# Reading an antibody interface on a DUF4280 protein

The starting design is an antibody Fv, modelled against a DUF4280 domain-containing protein from Bacteroidota.

Target: MPKYLTEKTILRCSCSITPGALEVTSQMFYIINGLKVATASDNKPIVNIPCFGNCMQCSPLQPCIPIPLTWEKLSTHFDVNGSKCLTQNSYIRCARGGIISILFVAQETTEEDA

Starting design: VH: EVQLQQSGAELVKPGASVKISCKASGYTSTNDVMNWVKQSRGKSLEWIGYIYTKNGKTNYNQRFKGKATLTVDKSSSTAYIQLNSLTSEDSAVYYCARGNYDEGNILDYWGQGTSVTVSS VL: DIVMTQTTSSLSASLGDRVTISCRASQDIKGILNWYQQKPDGTVKLLLYYASRLQSGVPSRFSGSGSGTDYSLTISNLEPEDIATYYCQQNDTSLYTFGGGTKLEIK

Backbone model:
């Protein structure tokens, strides 16, 4: 069962070597272990989805400022403010050709999308 | 067992160059990142840069551009750092450290260190 | 550049003590913070990554916490083999920086 994502989830980009952390701005009321729950609306470059350093595997080879599209493989059971929650299985394609996915979840508890 | 074996200590004169090797064994990944770290006597660790072993692309700390050159020989699983135009400020222990690509380039295994002494 | 500060450069403690080593970043590093142990012989090992995740083979008496700019490493039940210098390190971006180190001594 995939766990719900929160702020501070560690993200990776398939074009980059270094990770980044997810920031949550879509809502502030739904909390797991003191961390705000992430939703599909947390998809803004630099605000929610960080730079991942240099693009070492994709063109062009320069600082990777993401152009995130739409989060995919969302929660099937839980909405917050009309947006589906993100889960451990969620990913977001970058218009520059990379895939941004979950490296480590921040909440290590039992909150899972059943 | 993952092991990073570095070449032996170097005693060199100012203005010379030195090339340090770091041979990796005990794993078969082509997606790893080799990092290099400097430690002057009694000082903290200072990151020099890394090389992505898959394609040879490098990323340097700006402070070491022109000083250090990172290369890799994939056939021998060996990474190298070349240090140019040595001065007494380059006297230090130099470490290689594996960045595990699948875990976000954390430095999970380190070589034993190579001492470089630049004497006048 | 993100500056990592370990205010305490040297720390003395007794066997069996609980020791906390602090690390502060000059800006929010979002929990992307690692801890390393350097033994007196120069051997360096990863202890913790992403603030609180324990590396395989590291004793559970080591733990980490923190967020934002403030992080700490805690060693409970101090053992003789814990004599070392401890470094924090951030890799939130493509420029990696280390703290100045905290040397732990047994008195």
């Amino acid at each position: 069962m995939p766990k719900y994502l929160t702020e501070k989830t560690i993200l990776r980009c398939s074009c980059s070597i270094t990770p980044g952390a997810l920031e949550v701005t879509s809502q502030m009321f739904y909390i797991i272990n003191g961390l705000k729950v992430a939703t599909a609306s947390d998809n803004k470059p630099i605000v929610n989805i960080p730079c991942f350093g240099n693009c070492m595997q994709c063109s062009p080879l320069q600082p990777c400022i993401p152009i995130p599209l739409t989060w995919e493989k969302l929660s099937t059971h839980f909405d917050v403010n009309g947006s589906k929650c993100l889960t451990q299985n969620s990913y977001i394609r970058c218009a520059r050709g990379g895939i941004i996915s979950i490296l480590f979840v921040a909440q290590e508890t039992t909150e899972e999308d059943a | 067992e993952v092991q990073l074996q570095q070449s032996g200590a170097e005693l060199v004169k100012p203005g010379a160059s030195v090339k340090i090797s770091c041979k990796a064994s005990g794993y078969t990944s082509t997606n790893d990142v080799m990092n290099w770290v400097k430690q002057s006597r009694g000082k903290s660790l200072e990151w020099i840069g890394y090389i992505y072993t898959k394609n040879g692309k490098t990323n340097y700390n700006q402070r070491f551009k022109g000083k250090a050159t990172l290369t890799v020989d994939k056939s021998s699983s060996t990474a190298y750092i070349q240090l140019n135009s040595l001065t007494s400020e380059d006297s230090a222990v130099y470490y290689c450290a594996r960045g595990n690509y699948d875990e976000g380039n954390i430095l999970d295994y380190w070589g034993q260190g190579t001492s470089v002494t630049v004497s006048s | 550049d993100i500056v990592m500060t370990q205010t305490t450069s040297s720390l003395s403690a007794s066997l069996g003590d609980r020791v906390t080593i602090s690390c502060r970043a000059s800006q929010d590093i979002k929990g992307i913070l690692n801890w390393y142990q350097q033994k007196p012989d120069g051997t360096v090992k990863l202890l913790l990554y992403y603030a609180s995740r324990l590396q395989s083979g590291v004793p559970s008496r080591f733990s980490g916490s923190g967020s934002g700019t403030d992080y700490s490493l805690t060693i409970s039940n101090l053992e003789p083999e814990d004599i070392a210098t401890y470094y924090c390190q951030q890799n939130d971006t493509s420029l990696y920086t280390f703290g100045g180190g905290t040397k732990l001594e047994i008195k």

Heavy- and light-chain residues carry the prefixes H: and L:, and target residues have none. Numbering is sequential along each chain, not an antibody scheme. Every structure and binding outcome here is predicted, not measured.

The heavy chain gathers around the target's loop residue I17 and reaches over to M56 and Q57. The light chain covers I10, P19 and F104. Each mutant is compared with the baseline, the best design so far.

## CDR-H2, CDR-H3 and CDR-L2

We begin with H:Y52I and L:T93Y. H:Y52 lies against I17 and hydrogen-bonds to Q57, while L:T93 only grazes T18. The pair weakens predicted binding, and no reliable pose emerges. Losing the tyrosine's ring and hydroxyl could be responsible, as could the added bulk near T18.

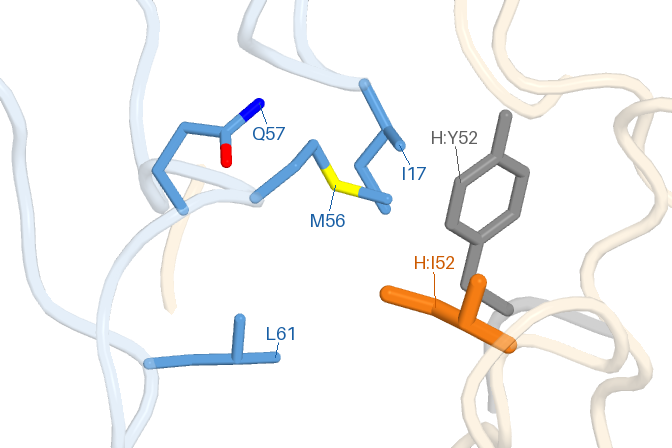
H:Y52I near I17, M56 and Q57, with the old side chain gray, the new one orange and target residues blue. Throughout, dashed lines are the polar contacts of just the one model drawn; some don't hold up in repeat predictions, and the text doesn't count them.

Next, H:N105M is paired with L:R53L. H:N105 rests on I17. L:R53 lies on F104, hydrogen-bonds to the V105 backbone and forms a salt bridge with E108. These mutations greatly weaken modelled binding to the target, leaving the pose uncertain. Leucine can make neither of arginine's polar contacts, though the methionine may share the blame.

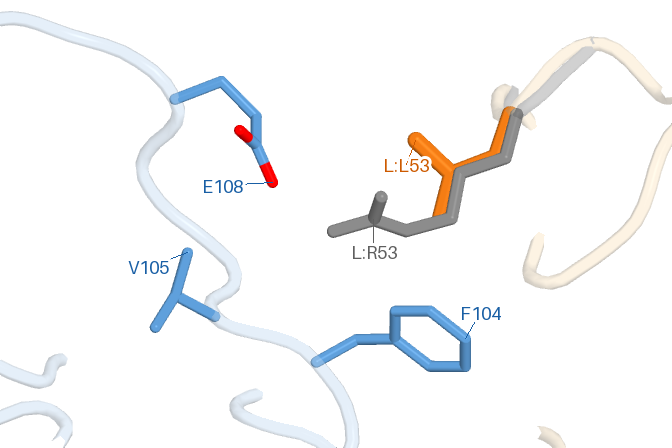
L:R53L near F104, V105 and E108, with the mutant laid onto the earlier design's pose.

H:N105R replaces the same asparagine on I17, now alongside L:Y50F, at a tyrosine covering I10, P19 and F104. This mutant should bind far less tightly than the baseline. It too lacks a dependable pose. A long, charged side chain may suit hydrophobic I17 poorly, but the missing hydroxyl could also matter.

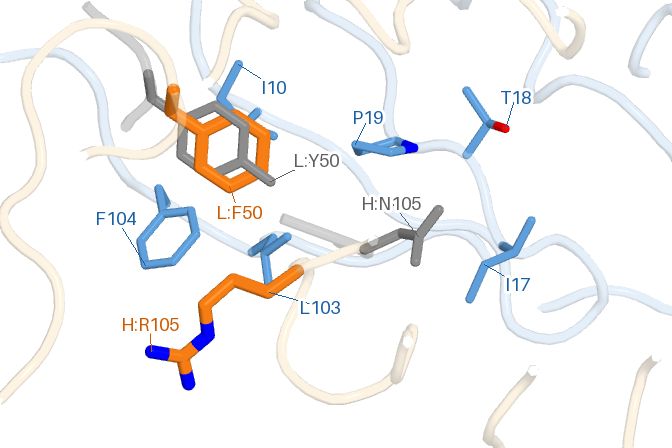
L:Y50F and H:N105R among I10, I17, P19 and F104.

## CDR-L3 and the nearby tyrosines

L:D92A removes an aspartate that just brushes P19. It improves predicted binding and becomes the baseline. The alanine only skims T18 and P19, but the heavy chain shifts: H:Y101 gains hydrogen bonds to the S14 and C15 backbone, while H:Y52 loses its I17 contact and Q57 bond, and H:N59 its bond to N54. Removing an unpaired charge beside proline may let the Fv settle more favorably.

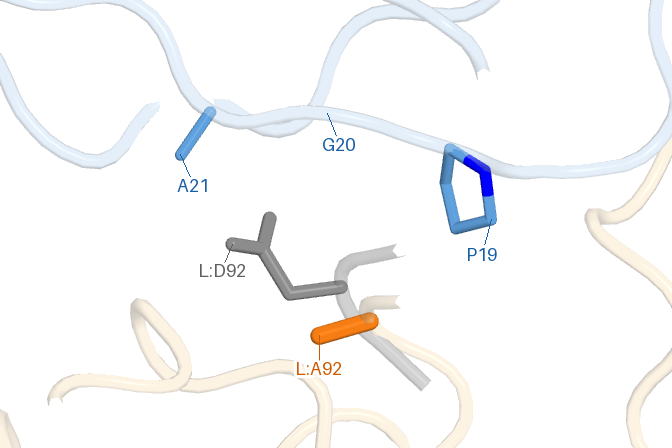
L:D92A beside P19, G20 and A21.

L:T93S trims the threonine that grazes T18. In the model, it leaves binding to the target about as it is, so the baseline stays. Serine makes no lasting contact, suggesting that the threonine's methyl group contributes little.

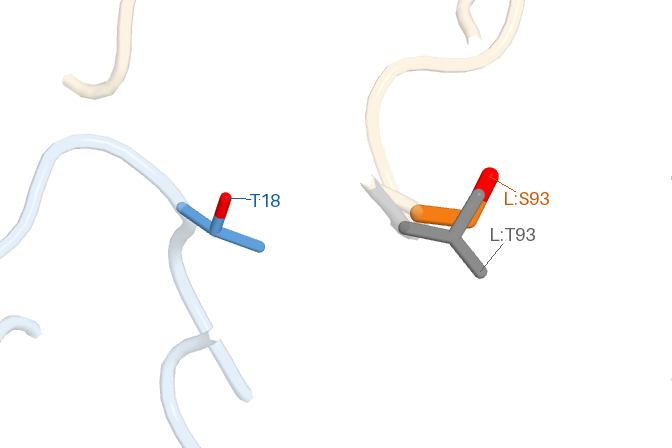
L:T93S beside T18.

H:Y52P and L:Y50W change two tyrosines, the first now resting on M56 and the second on I10, P19, L103 and F104. The mutant is expected to bind much less tightly than the baseline. Proline touches I17 instead, tryptophan misses P19, and contacts around M56 rearrange, mostly as losses. Proline may distort CDR-H2, or tryptophan may fit its patch badly; the pair cannot tell us which.

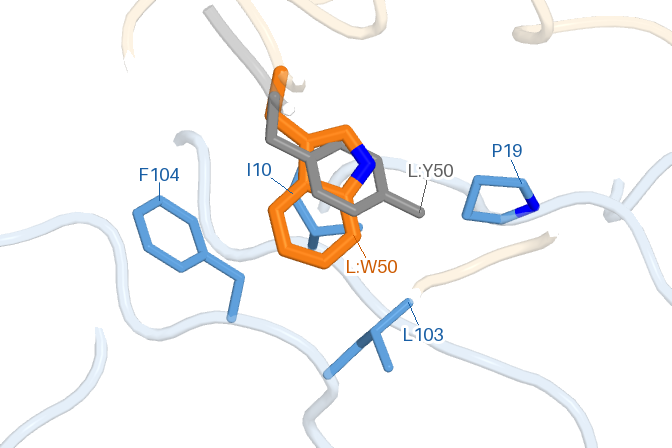
L:Y50W against I10, P19, L103 and F104.

L:N91I replaces an asparagine in faint contact with T18 and P19. It weakens predicted binding. Isoleucine does pack against P19, and some starting contacts return, but H:Y101 loses its bonds to S14 and C15. The local hydrophobic gain seems to cost a better arrangement elsewhere.

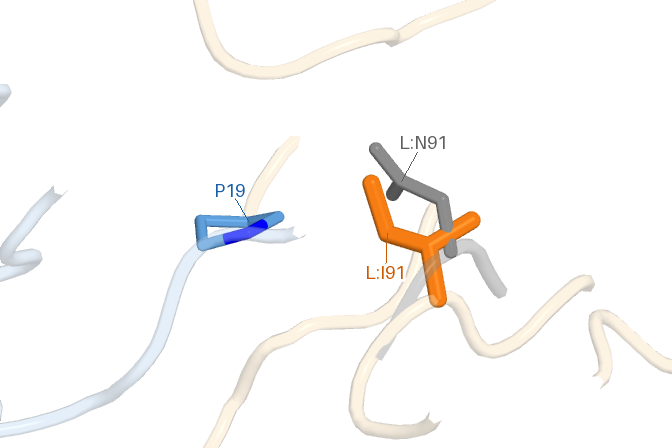
L:N91I next to P19.

## CDR-H3 and the S14–I17 loop

In the baseline, H:Y101 hydrogen-bonds to Q57 and the backbone of S14, C15 and S16, and also lies against I17. Here it is mutated alone, as H:Y101I. This sharply weakens computed binding, and the model finds no convincing pose. Isoleucine has neither the ring's reach nor a hydroxyl, and this loop probably calls for one or both.

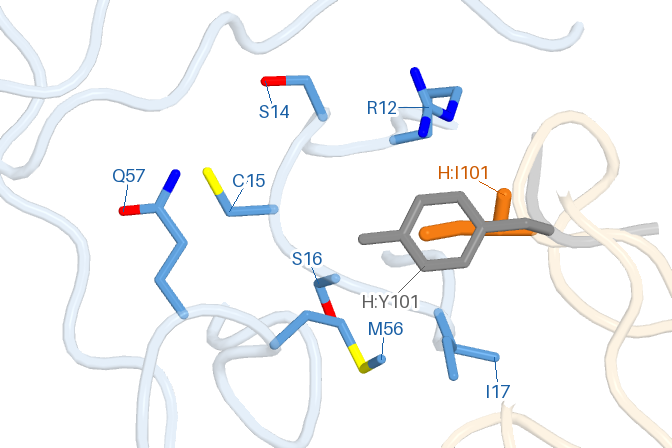
H:Y101I near R12, the S14–I17 loop and Q57.

H:Y101P changes that same tyrosine, together with L:Y50T at the ring spanning I10, P19, L103 and F104. This mutant should bind far less tightly than the baseline. Again the pose is unresolved. Losing H:Y101 could be enough, given the isoleucine result, so we learn little about the threonine.

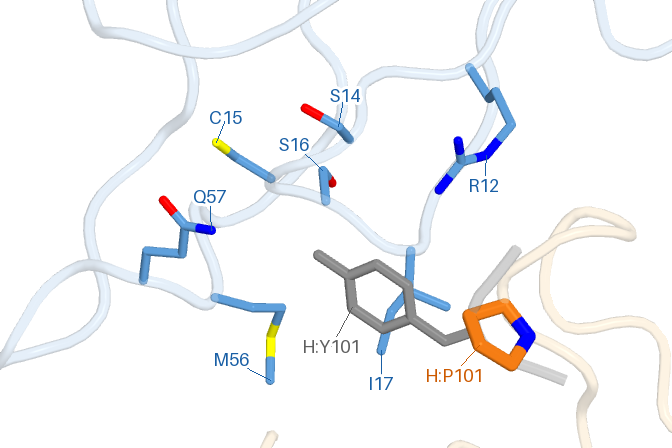
H:Y101P near R12, the S14–I17 loop and Q57.

## Around N54, M56 and I17

H:N59D and L:S94D introduce two aspartates. H:N59 has no stable target contact at this point, and L:S94 merely brushes T18. The pair improves predicted binding and is carried forward. H:D59 hydrogen-bonds to N54, while L:D94 bonds to T18 and the N54 backbone and nestles against G53 and N54. Carboxylates accept hydrogen bonds well, which plausibly suits these polar groups, though neither mutation is tested alone.

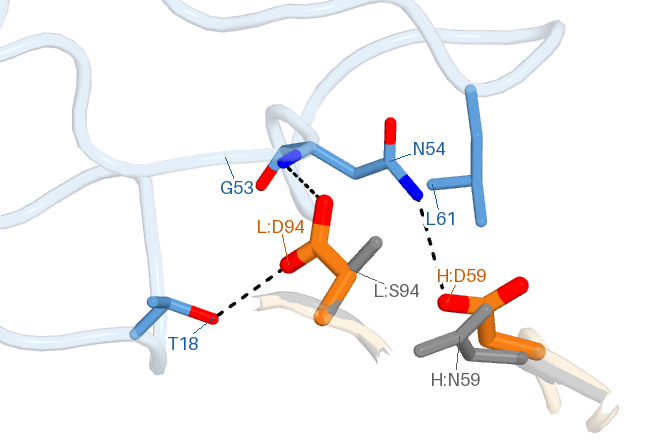
L:S94D and H:N59D near T18, G53 and N54.

H:Y50F removes the hydroxyl from a heavy-chain ring lying on I17 and M56. Modelled binding stays about the same, and the baseline keeps its tyrosine. Phenylalanine holds both contacts, so the ring appears to do the work.

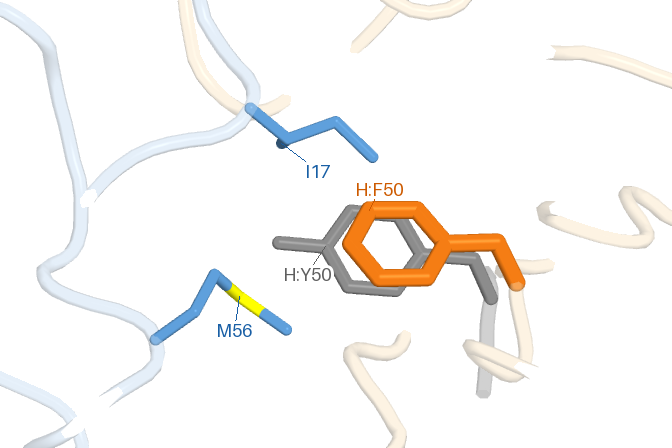
H:Y50F against I17 and M56.

H:N105F puts an aromatic ring in place of the asparagine resting on I17. The mutant is expected to bind less tightly than the baseline. Phenylalanine still touches I17, and H:Y101 picks up R12, but H:V33 loses I17, H:Y50 loses M56 and H:Y101 loses its S14 bond. Crowding is a likely cause, consistent with the earlier mutants carrying methionine or arginine here.

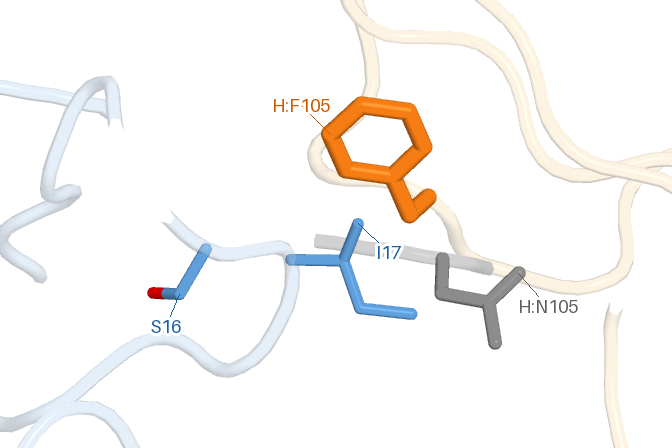
H:N105F beside S16 and I17.

H:N55K comes with the reversion H:D59N. In the baseline, H:N55 hydrogen-bonds to the M56 backbone and H:D59 to N54. Together the mutations improve predicted binding, giving a new baseline. Yet the lysine finds no steady partner, H:N59 hardly reaches N54, and H:Y50 loses M56. The contacts do not explain this gain, although the aspartate at H:59 is evidently dispensable alongside H:K55.

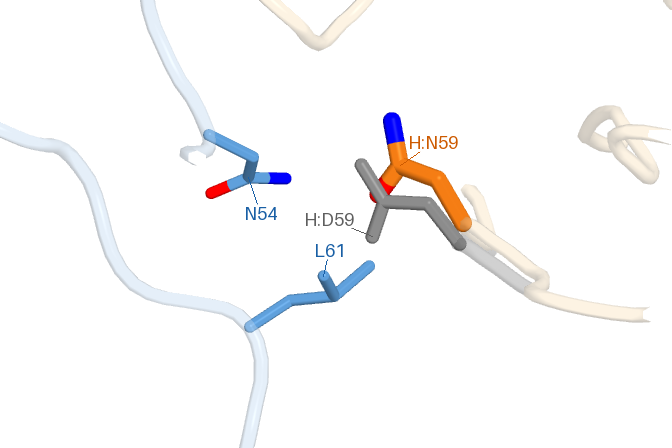
H:D59N near N54 and L61.

## The margins of CDR-L3 and CDR-H3

L:T93S is tried on this baseline, where the threonine still only skims T18. It leaves predicted binding essentially as it is and is not kept. Serine makes the same faint contact, as fits a peripheral position.

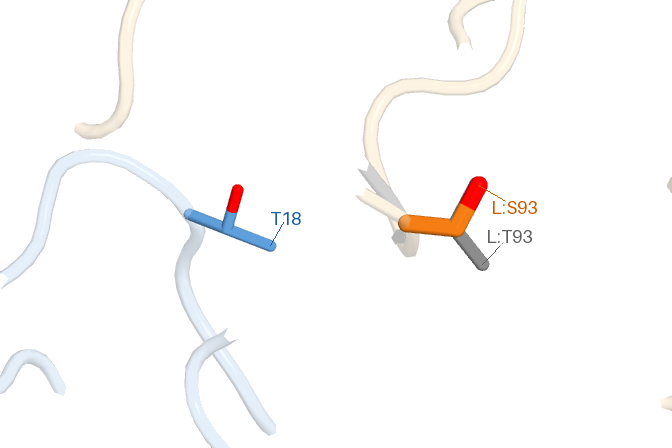
L:T93S next to T18.

H:N100H is then combined with L:T93S. H:N100 has no consistent target contact, and L:T93 has its light touch on T18. The mutant should bind about as well as the baseline, which stands. Histidine also stays clear of the target and serine still grazes T18, so the interface seems scarcely to register either.

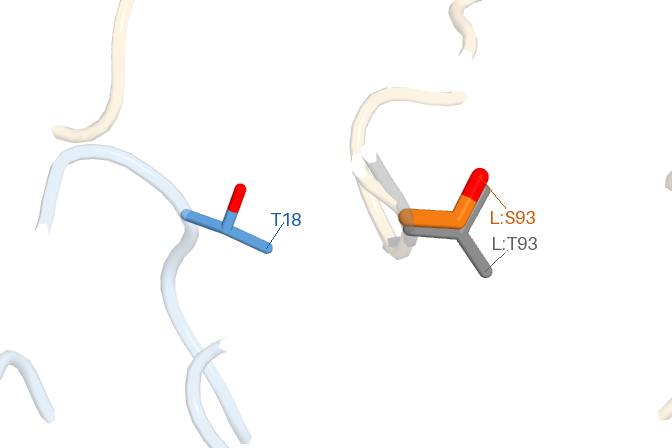
L:T93S near T18.

## The resulting complex

The best design carries H:N55K, L:D92A and L:S94D. It is predicted to bind far better than the start, with a confidently modelled interface.

Best design: VH: EVQLQQSGAELVKPGASVKISCKASGYTSTNDVMNWVKQSRGKSLEWIGYIYTKKGKTNYNQRFKGKATLTVDKSSSTAYIQLNSLTSEDSAVYYCARGNYDEGNILDYWGQGTSVTVSS VL: DIVMTQTTSSLSASLGDRVTISCRASQDIKGILNWYQQKPDGTVKLLLYYASRLQSGVPSRFSGSGSGTDYSLTISNLEPEDIATYYCQQNATDLYTFGGGTKLEIK

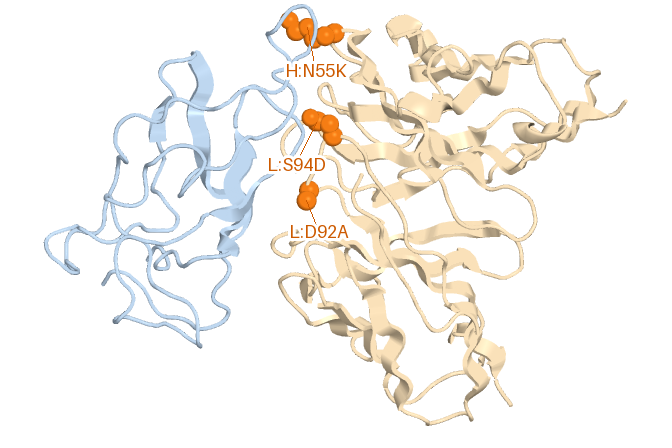
The whole complex, with the target pale blue, the binder pale orange and side chains that differ from the start as orange spheres.

## What this target wants

The predictions favor a tyrosine at H:101, hydrogen-bonding to the backbone of the S14–S16 stretch and packing against I17 and M56. Beside it, H:D102 forms a salt bridge with R12 in the best design. Around I17, they favor a ring at H:50, with or without its hydroxyl, and the compact asparagine at H:105. H:Y52 and H:K57 cover M56.

On the light chain, L:Y50 spans the hydrophobic patch of I10, P19, L103 and F104, while L:R53 and L:K30 supply positive charges for E108 and E23. The predictions support keeping L:Y50, L:R53 and H:Y52, with the caveat that each was changed only in double mutants.

In CDR-L3, they favor alanine over aspartate at L:92, beside P19, while the best design has an aspartate at L:94, where T18 and N54 offer hydrogen bonds. Conservative changes at L:93 and H:100 matter little. They disfavor replacing H:Y101 or adding hydrophobic bulk at H:105 or L:91, where a plausible local fit comes with lost contacts elsewhere.